# Swapping Side Chains on a Minibinder for FliJ

The target is the flagellar FliJ protein from a member of the Spongiibacteraceae; the sequence used may be a single domain of it.

Target sequence: MKKSQRMNSVVQLADKAERQQAERFSKSQQYCDNQRRKLEELQQYYQEYNASAAAPGSSMDLQRLQETRHFMSKLAHAISLQKDQLRQAESNMSKERGQWLSSRQRSMSMEKLKERYQDDERCEENRREQFVSDDMSAQRFFWAARTAESMA

Starting binder, the first reference: MSSSEFARELLREFRRFVRRNPGDREEARRVLIEFLIRFLRHLRRRRRRGDGDDDEDAAGLAEFARAFREL

A model of the two together, with the target as the first chain:
Amino acid sequence: MKKSQRMNSVVQLADKAERQQAERFSKSQQYCDNQRRKLEELQQYYQEYNASAAAPGSSMDLQRLQETRHFMSKLAHAISLQKDQLRQAESNMSKERGQWLSSRQRSMSMEKLKERYQDDERCEENRREQFVSDDMSAQRFFWAARTAESMA
Amino acid sequence: MSSSEFARELLREFRRFVRRNPGDREEARRVLIEFLIRFLRHLRRRRRRGDGDDDEDAAGLAEFARAFREL
Repeated sequence: MKKSQRMNSVVQLADKAERQQAERFSKSQQYCDNQRRKLEELQQYYQEYNASAAAPGSSMDLQRLQETRHFMSKLAHAISLQKDQLRQAESNMSKERGQWLSSRQRSMSMEKLKERYQDDERCEENRREQFVSDDMSAQRFFWAARTAESMA
Repeated sequence: MSSSEFARELLREFRRFVRRNPGDREEARRVLIEFLIRFLRHLRRRRRRGDGDDDEDAAGLAEFARAFREL
């Protein structure tokens, strides 16, 4: 069996591992995007409440104003917690990206090694074919030279 | 359903989750944030329909503030 053929299973396994890591990275990106959207939504609610409380036509007594400030404090705390969740999601995504890039490098290295073996095998076959062709051309030249001498 | 009733229903479900999963505070916080987002969406929908009620909204928000304090 040729070296390039023996490499087929190695390349296949490396490619499969890379595709599995790519899927893990993609899922971590989706989770990170979801956590980012949750944070943005909480921040939008915070802005809406803040703007509503500050509106000139707002009819708000002292008790309602104090309740709004208390809730805004709790909403800010929820935003802080969601920021921590996003940071954790980003850290995990960075880890998954690194693992994927390592598996991709391995996959490319195995493919390059297989290609090198294929090139070596192709060069050896071409050398063998050129030798046969050169031998045939030498035989034809030999007969042609003998024919030209007899005509003379 | 009123905003305060919806808040109490969500927090009843949240407390049921906490009883089933004791000792996992980080997960409880994540779930409580999820329920808070559901509640805020409900408030936004009611205000857009013209069904908003500031007193009910404040009562529901107070329920969530209490739940965060208990974690």

Everything that follows, the structures and the binding outcomes alike, was computed from modeled complexes of target and binder; none of it was measured.

## Leu43→Val

The first variant changed Leu43, in the binder's second helix, to valine. In the reference, Leu43 made only marginal contact with the target's Tyr49. The swap shortened a greasy side chain without changing its character.

The calculation neither favored nor disfavored it, and the reference stayed as it was. Val43 kept the same slight touch on Tyr49. Probably little was at stake here: both side chains are nonpolar, and neither leaned much on the target.

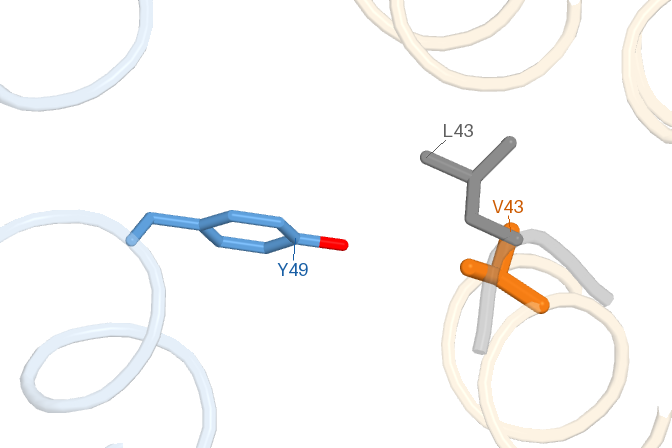
Close-up of Leu43→Val, with the old side chain in gray, the new one in orange and the target's Tyr49 in blue. These views use one predicted model apiece and draw its polar contacts as dashes; the discussion ignores those that don't recur across predictions.

## Ile37→Phe

Next came Ile37, also in helix 2, swapped for phenylalanine. Ile37 packed against two target residues, Lys38 and Leu42. Phenylalanine is nonpolar too, but larger, flat and aromatic.

This variant was strongly disfavored by the calculation, so isoleucine remained in the reference. The model did not settle on a trustworthy placement of the binder, which means no new contacts can be read from it. One plausible inference is that the space beside Lys38 and Leu42 does not readily take a bulky ring.

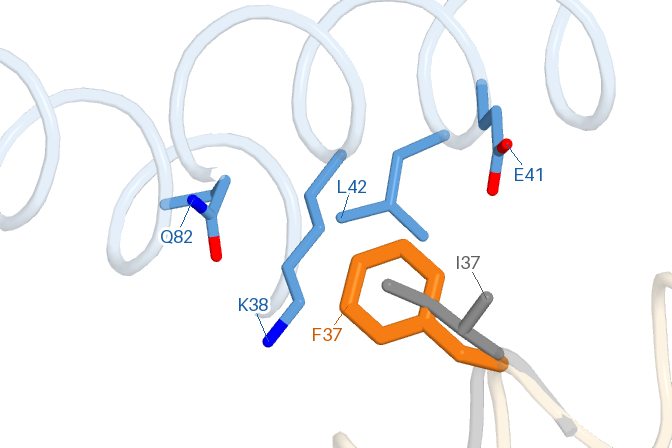
Close-up of Ile37→Phe, with the target's Lys38, Glu41, Leu42 and Gln82.

## Leu40→Tyr

One helical turn further on, Leu40 was swapped for tyrosine. The leucine packed on the target's Tyr45. Tyrosine offered a ring that could in principle stack there, along with more bulk and a polar hydroxyl.

The calculation disfavored the swap, and Leu40 was kept. Once again the modeled pose was too uncertain to support a reading of contacts. The added size may have been the trouble, though this model alone cannot show it.

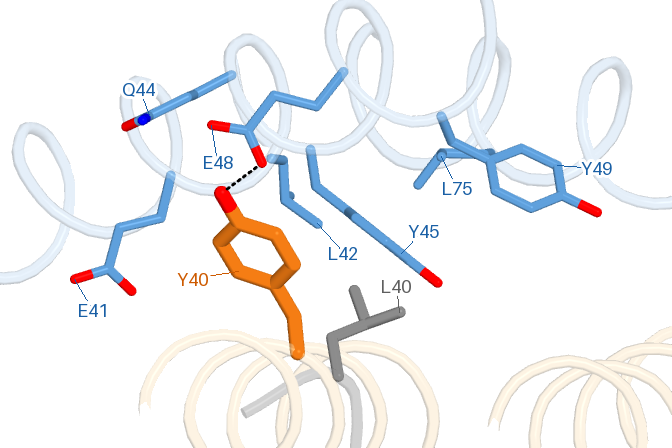
Close-up of Leu40→Tyr, with the target's Glu41, Leu42, Gln44, Tyr45, Glu48, Tyr49 and Leu75.

## Glu34→Asn

Glu34, in helix 2, packed on the target's Lys38 and formed a salt bridge with it. The variant put asparagine there, which is shorter and polar but carries no charge.

The outcome was a near tie with the reference, which did not change. Asn34 replaced the salt bridge with a hydrogen bond to the same lysine. A polar partner for Lys38 was perhaps enough at this position, with the full charge adding little to the predicted binding.

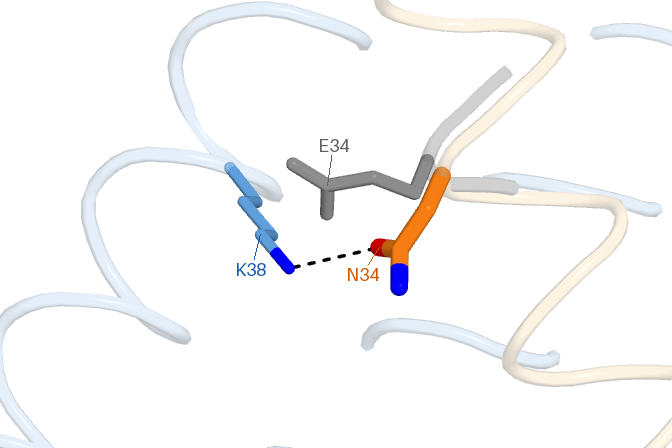
Close-up of Glu34→Asn, with the target's Lys38.

## Ile37→Asn

The next variant returned to position 37, still isoleucine in the reference and still packed on the target's Lys38 and Leu42. This time the replacement was asparagine, smaller than phenylalanine but polar.

It too was heavily disfavored by the calculation, and Ile37 stayed. No dependable pose emerged, so the contacts cannot say what went wrong in detail. A likely reason is the loss of a greasy side chain next to Leu42, which asparagine cannot replace.

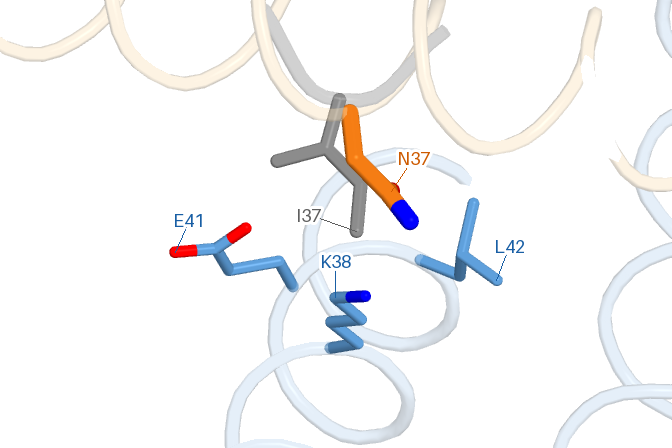
Close-up of Ile37→Asn, with the target's Lys38, Glu41 and Leu42.

## Leu43→Lys

Position 43 was then tested with a very different side chain: lysine, long and positively charged. The leucine it replaced had only its marginal contact with the target's Tyr49.

The swap was disfavored by the calculation, and the leucine was retained. Lys43 found no lasting contact with the target, and the binder shifted in the model. Two contacts from helix 3 disappeared: Ala65 on the target's Lys74 and Phe68 on its Leu81. Since valine was tolerated here, the problem may lie in the charge, added to a stretch of helix already rich in arginine.

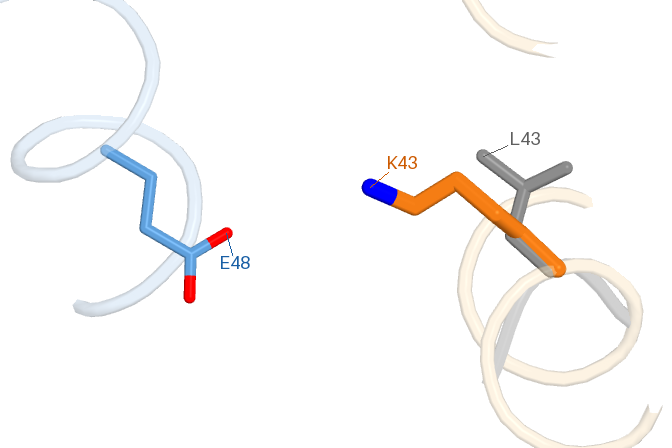
Close-up of Leu43→Lys, with the old binder laid onto the new pose and the target's Glu48 drawn.

## Arg44→Tyr

Arg44, beside it in helix 2, did two things in the reference: it packed on the target's Tyr45 and made a salt bridge with Glu48. The variant exchanged it for tyrosine, which could keep the packing but not the charge.

The calculation came down against this swap, and Arg44 stayed. Tyr44 did still pack on Tyr45, but the salt bridge to Glu48 was gone. Elsewhere, the binder's Ile33 gained contact with Ala78 and Leu36 with Phe71, while Phe68 moved from Leu81 to Lys74 and Ala65 lost its hold on Lys74. The missing positive charge opposite Glu48 is the simplest explanation, although the wider rearrangement may have contributed.

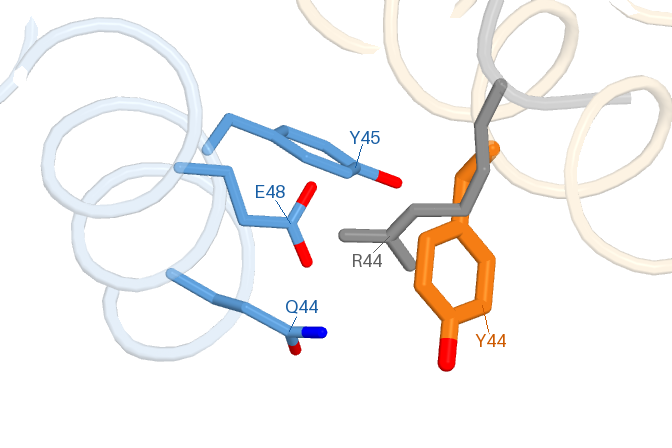
Close-up of Arg44→Tyr, with the target's Gln44, Tyr45 and Glu48.

## Asp55→Asn

Attention moved to the start of helix 3, where Asp55 formed a salt bridge with the target's Arg64. Asparagine is nearly the same size but has no charge, so the swap put that salt bridge at risk.

The calculation favored the variant, and Asn55 was carried forward into a new reference. The salt bridge was indeed lost, leaving only a faint contact with Arg64. Leu36 gained packing on the target's Phe71, while Phe68 lost its packing on Leu81. These contacts do not explain the improvement.

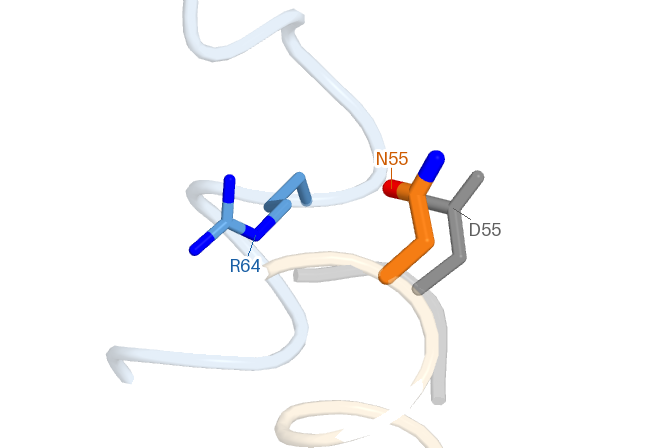
Close-up of Asp55→Asn, with the target's Arg64.

## Arg69→Glu

With Asn55 in place, the next variant reversed a charge near the end of helix 3. Arg69 made a hydrogen bond to the target's His70; glutamate took its place.

This swap was also favored by the calculation, and Glu69 joined Asn55 in the reference. Glu69 kept a hydrogen bond to His70 and added packing on the target's Lys74. The backbone of the binder's Leu40 also gained a hydrogen bond to Tyr45. A negative side chain probably suits the neighborhood of Lys74 better than a positive one, which would be repelled by it.

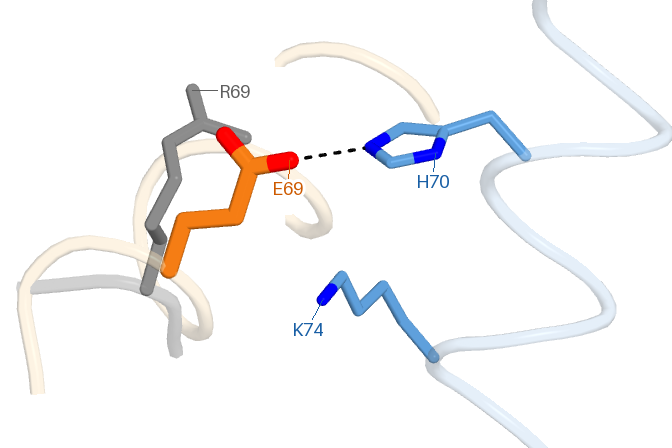
Close-up of Arg69→Glu, with the target's His70 and Lys74.

## Leu40→Tyr, in the updated reference

Tyrosine was tried at position 40 a second time, now alongside Asn55 and Glu69. In this reference Leu40 packed on the target's Tyr45 and hydrogen-bonded to it through its backbone.

The calculation disfavored the swap strongly, a larger penalty than in the earlier background, and leucine remained. This time there were contacts to read. Tyr40 packed on both Tyr45 and Phe71, yet its backbone hydrogen bond was gone. Arg41 lost its packing on Glu41 and its own backbone hydrogen bond to Tyr45, and Glu26 lost a hydrogen bond to Gln85. Ile33 gained packing on Ala78, and Arg44 a hydrogen bond to Gln44. The larger ring apparently found partners of its own while disturbing its neighbors' contacts.

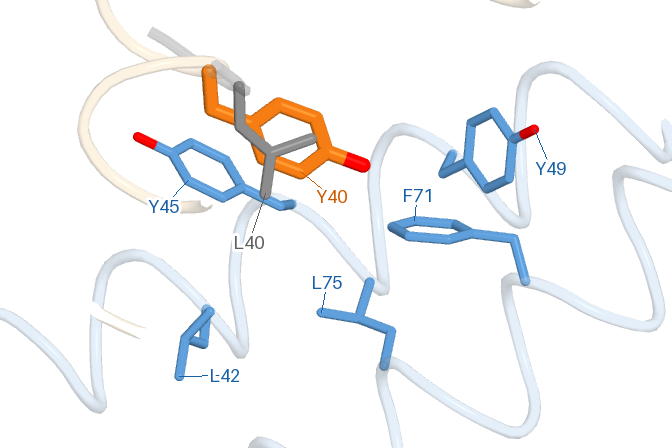
Close-up of Leu40→Tyr in the updated reference, with the target's Leu42, Tyr45, Tyr49, Phe71 and Leu75.

## Leu61→Val

Leu61, in helix 3, packed between two aromatic residues of the target, Tyr49 and Phe71. The variant trimmed it to valine.

By the calculation this was a draw, and the reference kept its leucine. Val61 still packed on Phe71 but no longer on Tyr49. Meanwhile Glu69 gained a salt bridge with Lys74, and the backbone hydrogen bond from Leu40 to Tyr45 was lost. A smaller nonpolar side chain seems to be acceptable against Phe71.

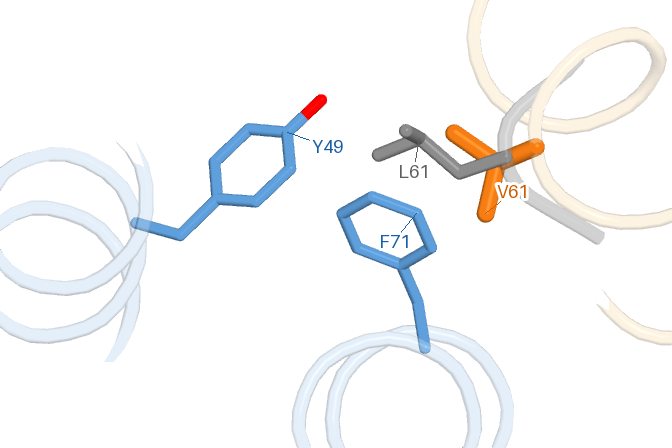
Close-up of Leu61→Val, with the target's Tyr49 and Phe71.

## Leu40→Pro

Position 40 came up once more, with proline replacing the leucine that packed on Tyr45 and hydrogen-bonded to it through the backbone.

This variant was strongly disfavored by the calculation, and Leu40 stayed. The model gave no reliable pose. Proline tends to break or kink a helix when placed in its interior, so the damage probably reached beyond one side chain to the helix that carries much of the interface.

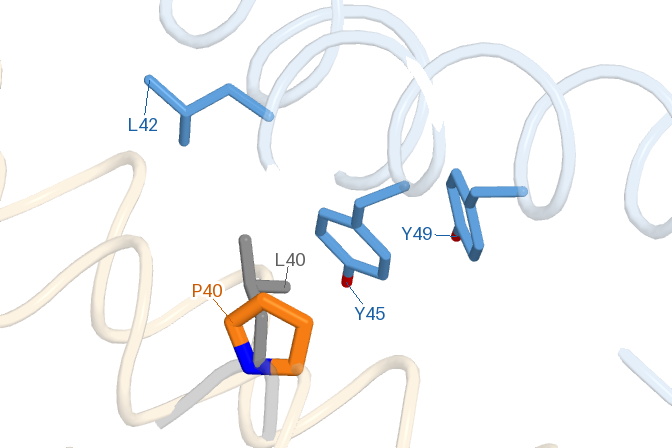
Close-up of Leu40→Pro, with the target's Leu42, Tyr45 and Tyr49.

## Glu69→Leu

Glu69, now part of the reference, hydrogen-bonded to the target's His70 and packed on Lys74. Leucine could preserve the packing but had neither charge nor polarity.

The swap was disfavored by the calculation, and the glutamate was kept. Leu69 did pack on Lys74, but the hydrogen bond to His70 vanished, as did the one from Glu26 to Gln85. Packing alone was apparently no substitute for a side chain that could also meet His70 and Lys74 with polar contacts.

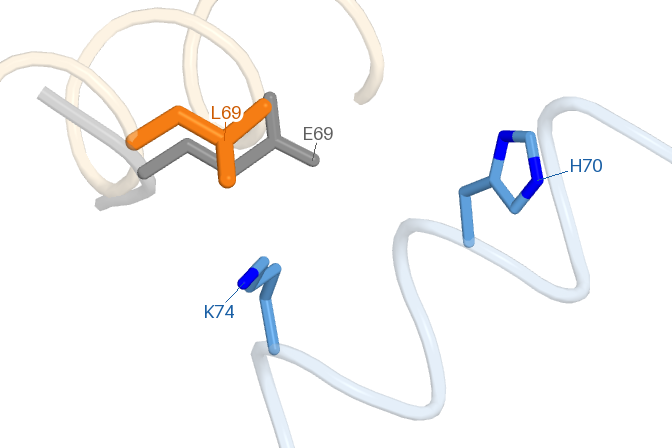
Close-up of Glu69→Leu, with the target's His70 and Lys74.

## Ile37→Leu

Position 37 was revisited with the mildest change yet. Isoleucine, packed on the target's Lys38 and Leu42, gave way to leucine, which has the same atoms but branches one carbon further along.

The calculation favored this variant, and Leu37 entered the reference beside Asn55 and Glu69. Leu37 packed on Lys38, Glu41, Leu42 and Tyr45, twice as many target residues as before. Glu69 gained a salt bridge with Lys74, while Ile33 lost its packing on Leu81. The different branching probably let a side chain of equal size and greasiness reach more of the surface.

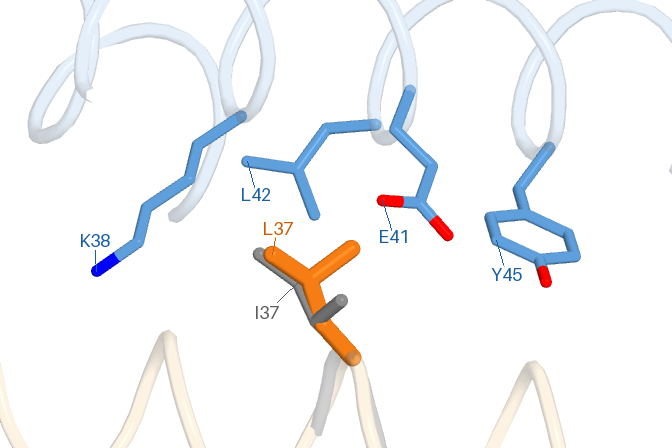
Close-up of Ile37→Leu, with the target's Lys38, Glu41, Leu42 and Tyr45.

## Glu26→Ser

Near the start of helix 2, Glu26 hydrogen-bonded to two target glutamines, Gln85 and Gln88. The variant replaced it with serine, a much shorter polar residue.

The calculation saw no real difference, and Glu26 remained. Ser26 only grazed Gln85, and both hydrogen bonds were lost. These contacts at the edge of the interface were perhaps worth little to the predicted binding.

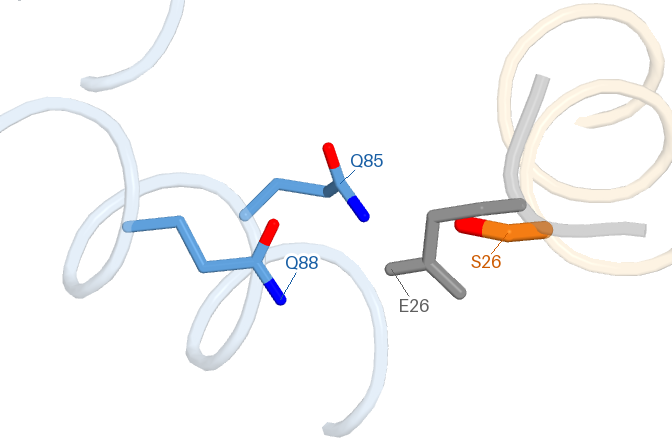
Close-up of Glu26→Ser, with the target's Gln85 and Gln88.

## Glu69→Gln

Glu69 now hydrogen-bonded to the target's His70 and both packed on and salt-bridged Lys74. Glutamine nearly matched it in size and kept its polarity, removing only the charge.

The calculation disfavored the swap, and Glu69 was retained. Gln69 made only weak contact with His70 and Lys74. Because size and polarity barely changed, the negative charge itself is the likeliest source of the advantage.

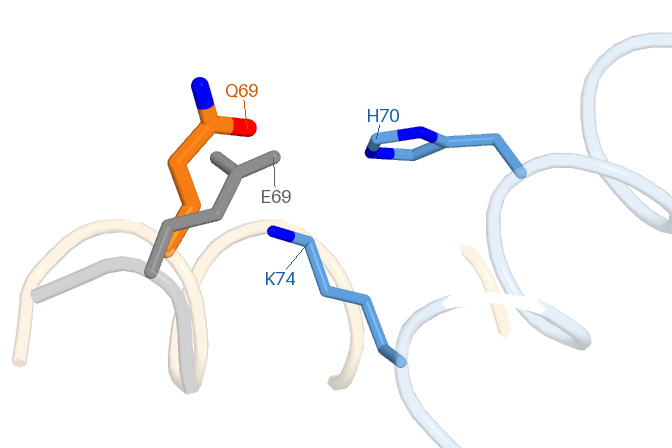
Close-up of Glu69→Gln, with the target's His70 and Lys74.

## The best design

The best design carried three swaps from the start: Ile37→Leu, Asp55→Asn and Arg69→Glu. Together they were strongly favored by the calculation over the starting binder, and the modeled interface was a confident one.

Final binder: MSSSEFARELLREFRRFVRRNPGDREEARRVLIEFLLRFLRHLRRRRRRGDGDDNEDAAGLAEFARAFEEL

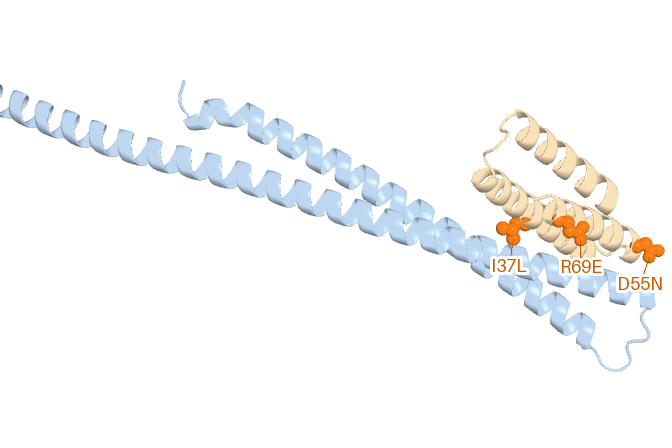
The whole final complex, with the target in pale blue, the binder in pale orange and the side chains that differ from the start as orange spheres.

## What this target wants from a binder

The predictions favor a greasy face on helix 2, flanked by charges that answer the target's own. Position 37 was the most demanding: leucine did best beside Lys38, Glu41, Leu42 and Tyr45, isoleucine was second, and both phenylalanine and asparagine were heavily penalized. Position 40 favored leucine against Tyr45; tyrosine failed in two backgrounds, and proline is best avoided inside this helix.

Charge mattered most where it faced its opposite. At position 69, glutamate beside His70 and Lys74 outdid arginine, leucine and glutamine. At position 44, arginine opposite Glu48 was preferred to tyrosine, the only alternative tried.

Other positions were more forgiving. Position 61 accepted leucine or valine near Phe71, and position 43 accepted either of them but not lysine. Near Lys38, position 34 took glutamate or asparagine, and position 26 took glutamate or serine. Asparagine at 55 was favored even though it gave up a salt bridge with Arg64, for reasons the contacts leave open. A salt bridge in a model, then, is not always worth keeping, and each one deserves its own test.